Changing a minibinder against a bacterial Holliday junction resolvase

The target is a bacterial Holliday junction resolvase, with this sequence: MPSRASRKGYSGEREVVNMLRELGWKAKRAFGSDGRSMGTYSDVDIKAKKGDLEILVQVKRRKRFALYKFFKNSDVVAIRADHKPWLYVLTEEMWKSVSHLIKK

The starting minibinder has this sequence: MEFTMKIKIDLDGVPVELSNTFPEDTSEKEAKRNLMGQAMANAALFLKRAQNDPEAKAVAKRFLDKVREALKQ

This is the structural model for those sequences.
Amino acid sequence: MPSRASRKGYSGEREVVNMLRELGWKAKRAFGSDGRSMGTYSDVDIKAKKGDLEILVQVKRRKRFALYKFFKNSDVVAIRADHKPWLYVLTEEMWKSVSHLIKK
Amino acid sequence: MEFTMKIKIDLDGVPVELSNTFPEDTSEKEAKRNLMGQAMANAALFLKRAQNDPEAKAVAKRFLDKVREALKQ
């Protein structure tokens, strides 16, 4: 049987780039993630622009993440480690909704 | 050591504040990216609660525009 894990590994970054482009972002994969493509950090996978807003995206795919259970009855998951800023995790649906609001 | 970054905007006569607290070694640029993410999360929640009502979309768009302007300073 062909390995579905191998196909998922190859498709993860491409799936995110495609989603961003469908939402109107000008998205490109970083060149080797070593900062040669506009001074990005080595772990950044995608740079995307919409209007004058630029975002740097890291794509992580794993067999499991502990966060999904928190979305059973919640729209946003707010997380914080001690002495770290709050981070806010969105579902894909909510990300799409807000991406449509970004000008141009 | 930590520092707090805040931005305050006027949204249709209503004051709105976004803030977060960061380790002292956090760059200004990194902190601004975090606050922009907070704004996008707030806008997404607002739209969900308003069930994508067109007037709510216009308010959320103005909110994000004002946050982007405040963070460019």

All structures and binding effects here are model predictions, and experiments might show something different.

Round one tries N20R+F22W+R68Y, and what it does to predicted binding is weaken it greatly. In the starting design, the binder's second strand rests Asn20 and Phe22 against target Pro85, with Asn20 also hydrogen bonding to the backbone of target Trp86. Binder Arg68, on the second helix, forms a salt bridge with target Asp52. The variant cannot be placed reliably on the target, so any of these changes could be responsible. The starting design remains the current lead.

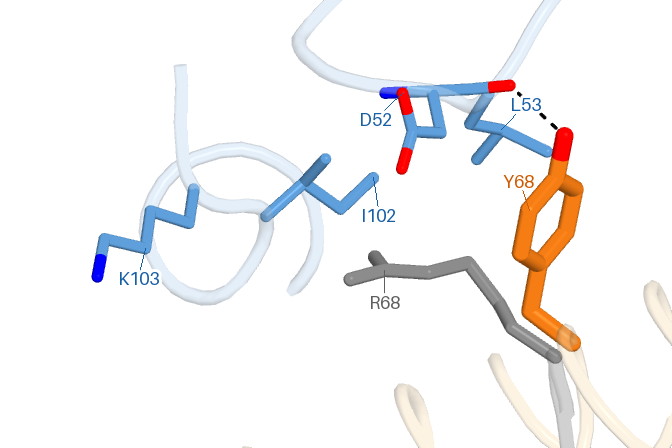
R68Y beside target Asp52, Leu53, Ile102 and Lys103, with the old side chain gray, the new one orange and the target blue. These views use one predicted model apiece and draw its polar contacts as dashes; the description keeps to bonds found in a majority of the models.

If you make R33G+M40F, both in the binder's first helix, predicted binding goes down. Phe40 meets the same greasy patch as Met40 did, at target Trp95, Val98 and Ile102, while Gly33 gives up a faint contact with target Leu56. Binder Glu2 also loses its hydrogen bond to target His83, and binder Met36 leaves target Leu53. A rigid ring may shift the fit, or glycine may loosen the helix.

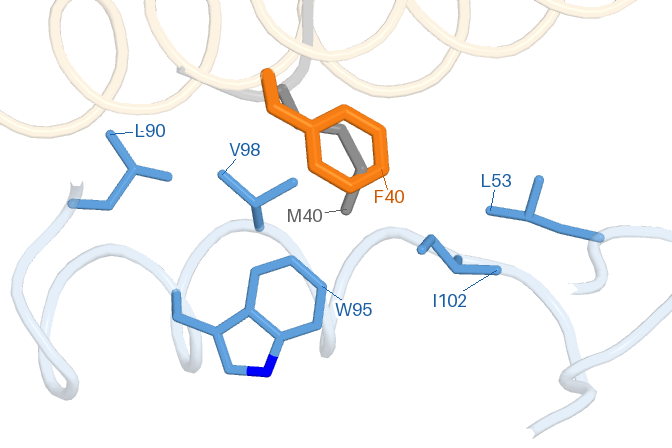
M40F among target Leu53, Leu90, Trp95, Val98 and Ile102.

The computed effect of L47I+A60L, judged against the current lead, is a reduction in binding. On the binder's first helix, Ile47 keeps leucine's contact with target Leu101 and adds Ser97 and Val98. On its second, Leu60 presses against target Leu101, which alanine only grazed, and binder Lys61 joins in. These added contacts do not explain the decline.

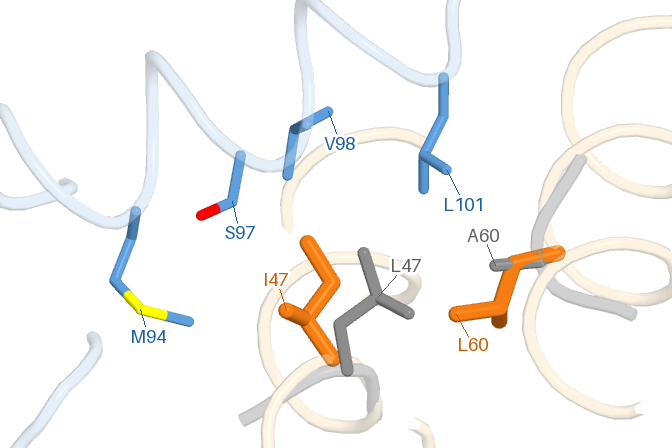
L47I+A60L near target Met94, Ser97, Val98 and Leu101.

A44V+L64R is predicted to weaken binding sharply. Binder Ala44 sits against target Met94 from the first helix, and binder Leu64 against target Leu101 from the second. The variant has no dependable bound structure. Valine could crowd a snug spot, and arginine brings charge to a hydrophobic surface, but their effects cannot be separated.

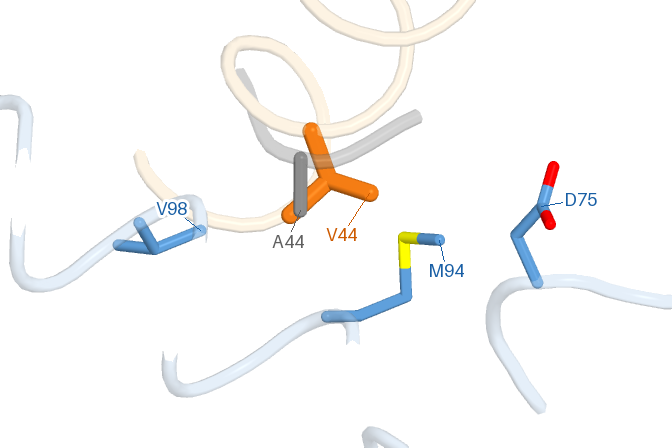
A44V near target Asp75, Met94 and Val98.

Make A44Y+R68E, and modelled binding falls a long way. The model again cannot settle on a complex. Tyrosine puts a large ring where a methyl group met target Met94, and glutamate replaces the positive partner of target Asp52 with a negative charge. Crowding and repulsion are both plausible.

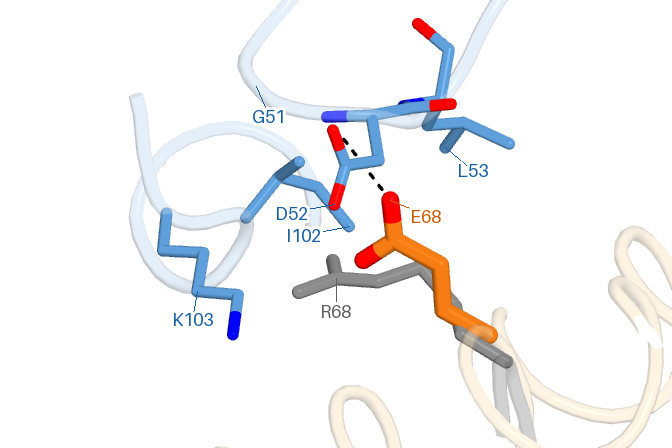
R68E near target Asp52, Leu53, Ile102 and Lys103.

For M36T+R68N, the predicted effect is a drop in binding. Binder Met36 lies against target Leu53, which the shorter threonine hardly reaches. Asn68 gives up the salt bridge to target Asp52 and finds no lasting replacement, and binder Met40 loses target Ile102. Shortening both side chains seems to leave this hydrophobic area poorly covered.

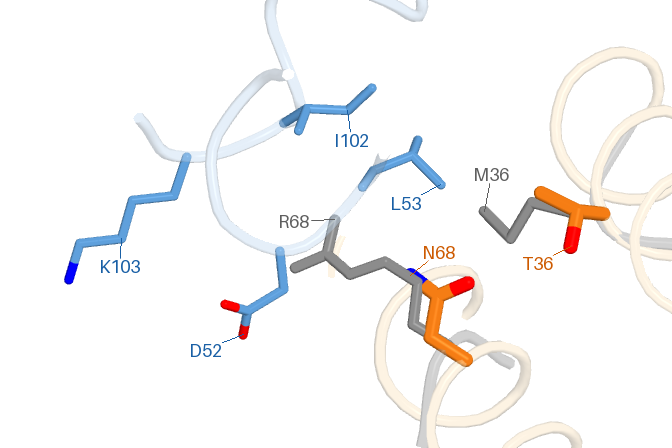
R68N+M36T around target Asp52, Leu53, Ile102 and Lys103.

What I9V+A60V+R68M does to predicted binding is strengthen it. Met68 trades the salt bridge with target Asp52 for nonpolar contact with target Leu53, and Val60 fits against target Leu101 more fully than alanine did. Binder Ala43 now meets target Val98, and binder Lys57 meets target Leu101. Position 9, on the first strand, has no steady contact either way. Better hydrophobic coverage is a reasonable explanation, though no single substitution can take the credit. All three carry forward into the current lead.

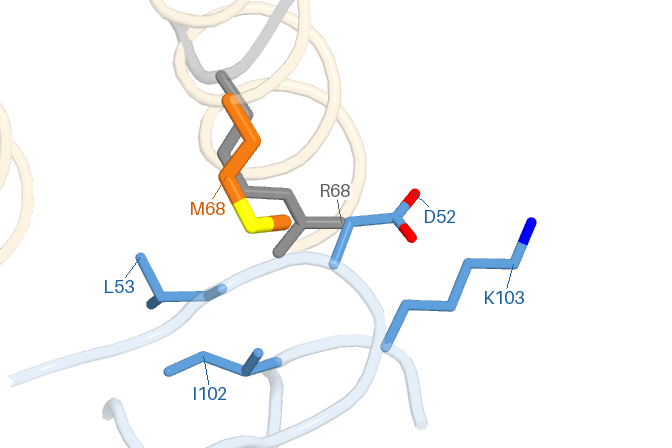
R68M near target Asp52, Leu53, Ile102 and Lys103.

With E2H+A44W+K48Y, predicted binding goes down steeply. Glu2, on the binder's first strand, only brushes target His83 in the current lead, but Lys48, on the first helix, forms a salt bridge with target Asp75. Tyrosine cannot supply that charge, and tryptophan needs far more room beside target Met94 than alanine does. No convincing complex emerges to show which matters more.

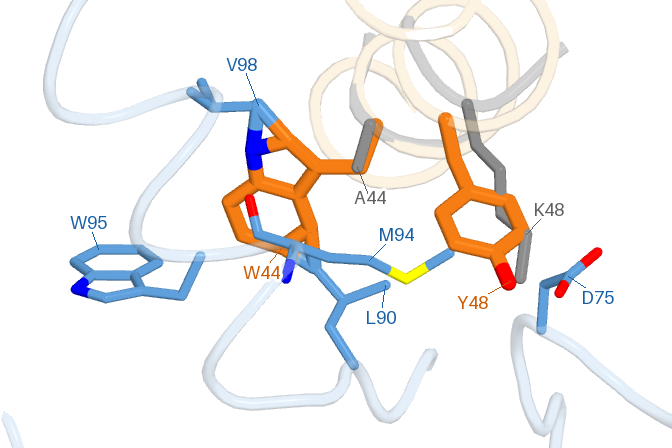
A44W+K48Y near target Asp75, Leu90, Met94, Trp95 and Val98.

The effect of Q38M+L47A on computed binding is a large reduction. Met38, on the first helix, lies against target Tyr88 as glutamine did. Binder Leu47, however, now spans target Ser97, Val98 and Leu101, and alanine retains only a glancing touch on Leu101. Binder Ala43 loses target Val98 too. The missing leucine bulk looks the likelier cause, although it is not tested alone.

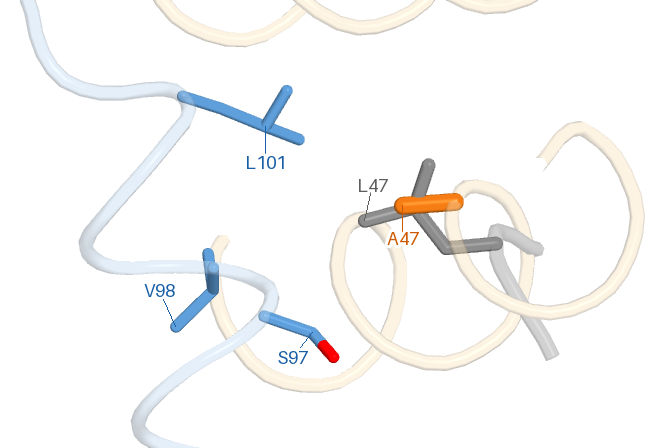
L47A beside target Ser97, Val98 and Leu101.

A44Y+L64F weakens predicted binding greatly. Binder Leu64 makes only light contact with target Val98, Leu101 and Ile102 in the current lead, and Ala44 still sits against target Met94. With rings at both positions, the binder has no reliable placement. As with the other Ala44 variants, lack of room is a possible reason.

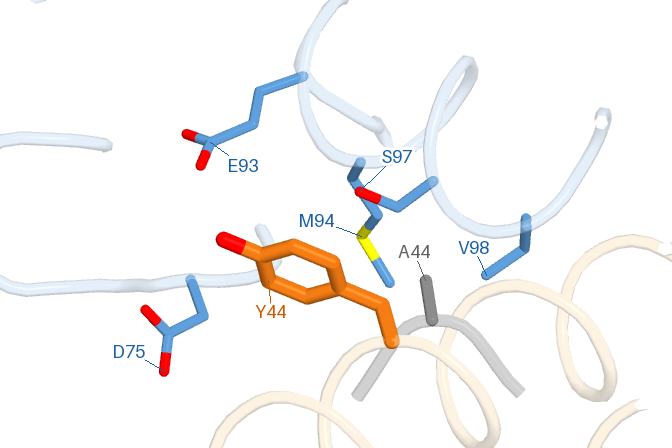
A44Y near target Asp75, Glu93, Met94, Ser97 and Val98.

If you make N42E+A50Q, predicted binding goes up. Neither of these first-helix positions holds a steady contact with the target before or after, and the only change at the interface is that binder Arg33 leaves target Leu56. The contacts therefore do not account for the gain, which might come from within the binder. Both substitutions join the current lead.

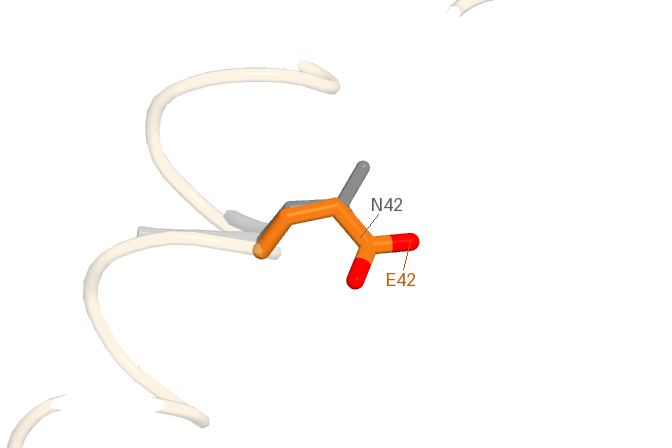
N42E, with no target residue near enough to be drawn.

Judged against that lead, F22H+A41M+K72R brings a large reduction in predicted binding. Binder Phe22 rests on target Pro85, Ala41 in the first helix fits against target Tyr88, and Lys72 in the terminal loop pairs with target Asp52. Arginine keeps the charge, so the more polar histidine and bulkier methionine are more natural suspects, but there is no trustworthy complex to check.

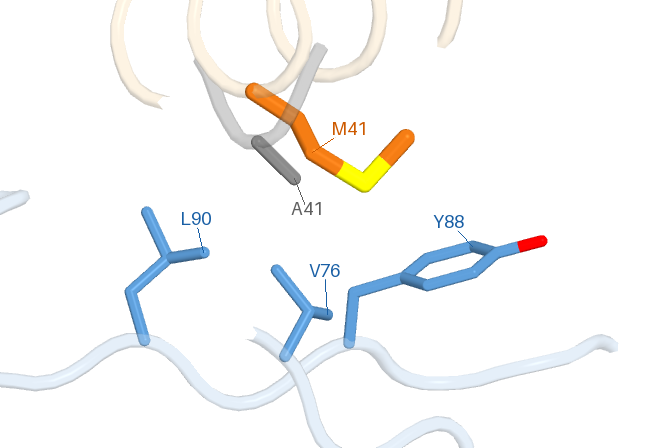
A41M near target Val76, Tyr88 and Leu90.

What Q38F+N52I does to modelled binding is weaken it. Phe38 keeps the contact with target Tyr88, so an aromatic partner brings no evident new interaction. In the loop between the binder's helices, Ile52 loses asparagine's slight touch on target Ser97, and binder Leu64 comes away from target Leu101. A small shift of the helices could be involved.

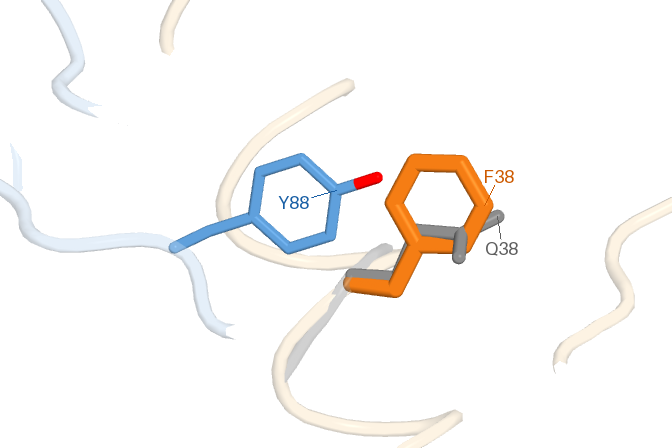
Q38F beside target Tyr88.

Make M40I+A44F+K72N, and predicted binding plunges. The substitutions put a shorter, branched side chain against target Trp95, Val98 and Ile102, add bulk beside target Met94, and remove the charge that pairs with target Asp52. The model finds no dependable arrangement, and all three may contribute.

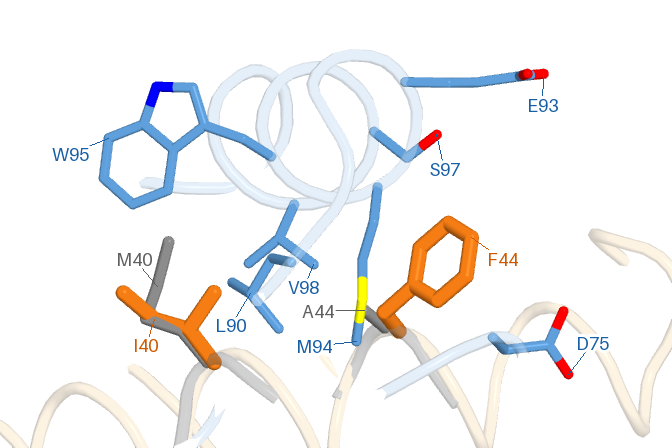
M40I+A44F near target Asp75, Leu90, Met94, Trp95 and Val98.

The predicted effect of P23V+L45F is a large loss of binding. Leu45, on the binder's first helix, nestles against target Val76 and Met94, whereas phenylalanine only skims Met94. On the second strand, Val23 keeps a faint contact with target His83 but loses proline's light touches on Lys84 and Pro85. Binder Asn20 loses its hydrogen bond to target Trp86, and binder Leu47 and Leu64 both leave target Val98. Although binder Asp65 gains target Lys103, such scattered losses suggest that the whole binder sits less well.

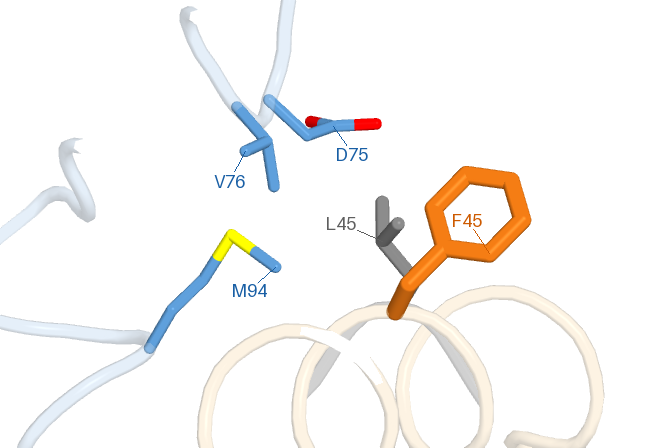
L45F near target Asp75, Val76 and Met94.

D10E+K57E strengthens predicted binding. Position 10, on the binder's first strand, stays out of steady contact, and Glu57, on the second helix, lies against target Leu101 as lysine did. Binder Asn20 gains packing against target Trp86, and binder Met40 reaches target Ser99. The fit may be a little closer, but neither substitution adds a contact of its own to explain it. Both are kept in the current lead.

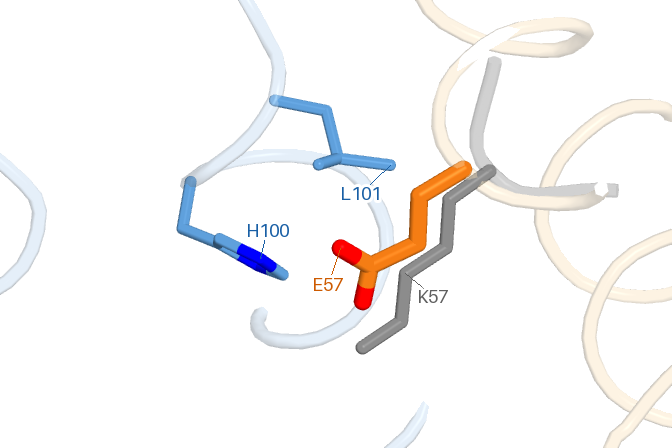
K57E beside target His100 and Leu101.

If you make N20L+A44E, predicted binding goes down sharply. Leucine's side chain cannot form the hydrogen bond that binder Asn20 makes to the backbone of target Trp86, and glutamate brings both size and charge up against target Met94. Either could explain why the model cannot place this variant with confidence.

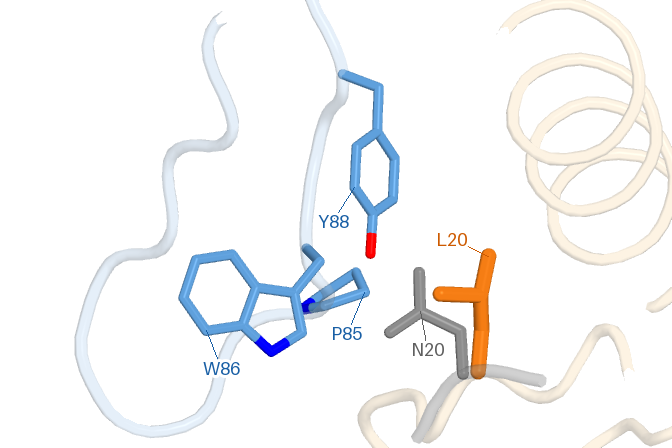
N20L, laid onto the earlier design's pose, near target Pro85, Trp86 and Tyr88.

The best design overall carries I9V+D10E+N42E+A50Q+K57E+A60V+R68M. It is predicted to bind far better than the starting design, and its modelled interface is a confident one. Its sequence is: MEFTMKIKVELDGVPVELSNTFPEDTSEKEAKRNLMGQAMAEAALFLKRQQNDPEAEAVVKRFLDKVMEALKQ

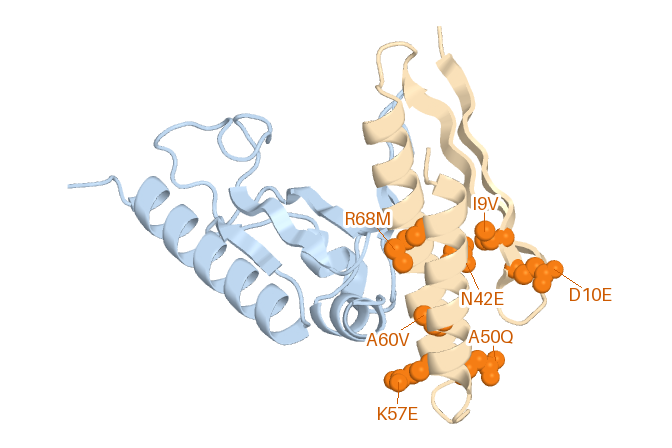
The whole final complex, with the target pale blue, the binder pale orange and the side chains that differ from the start as orange spheres.

The predictions favor a binder that covers this target's hydrophobic helix with well-fitted aliphatic side chains. Binder Met40 lies against target Trp95, Val98 and Ile102, while Leu47, Val60 and Leu64 gather around target Leu101. Binder Met36 and Met68 cover target Leu53, and Leu45 meets target Val76. Small residues appear to suit the close approaches, with binder Ala41 against target Tyr88 and Ala44 against target Met94. Every variant that enlarges Ala44 fares far worse, though always alongside other substitutions.

Around this core, the favored design keeps binder Asn20 and Asn34 hydrogen bonded to the backbone of target Trp86, Phe22 on target Pro85 and Gln38 on target Tyr88. Binder Lys48 and Lys72 supply positive charges for target Asp75 and Asp52, while the salt bridge from position 68 appears dispensable when methionine takes its place. With the caution that every substitution is tested in combination, the predictions argue against adding aromatic bulk to the contact face, trimming Met36 or Leu47, putting charge at positions 44 or 64, and giving up the hydrogen bond from Asn20.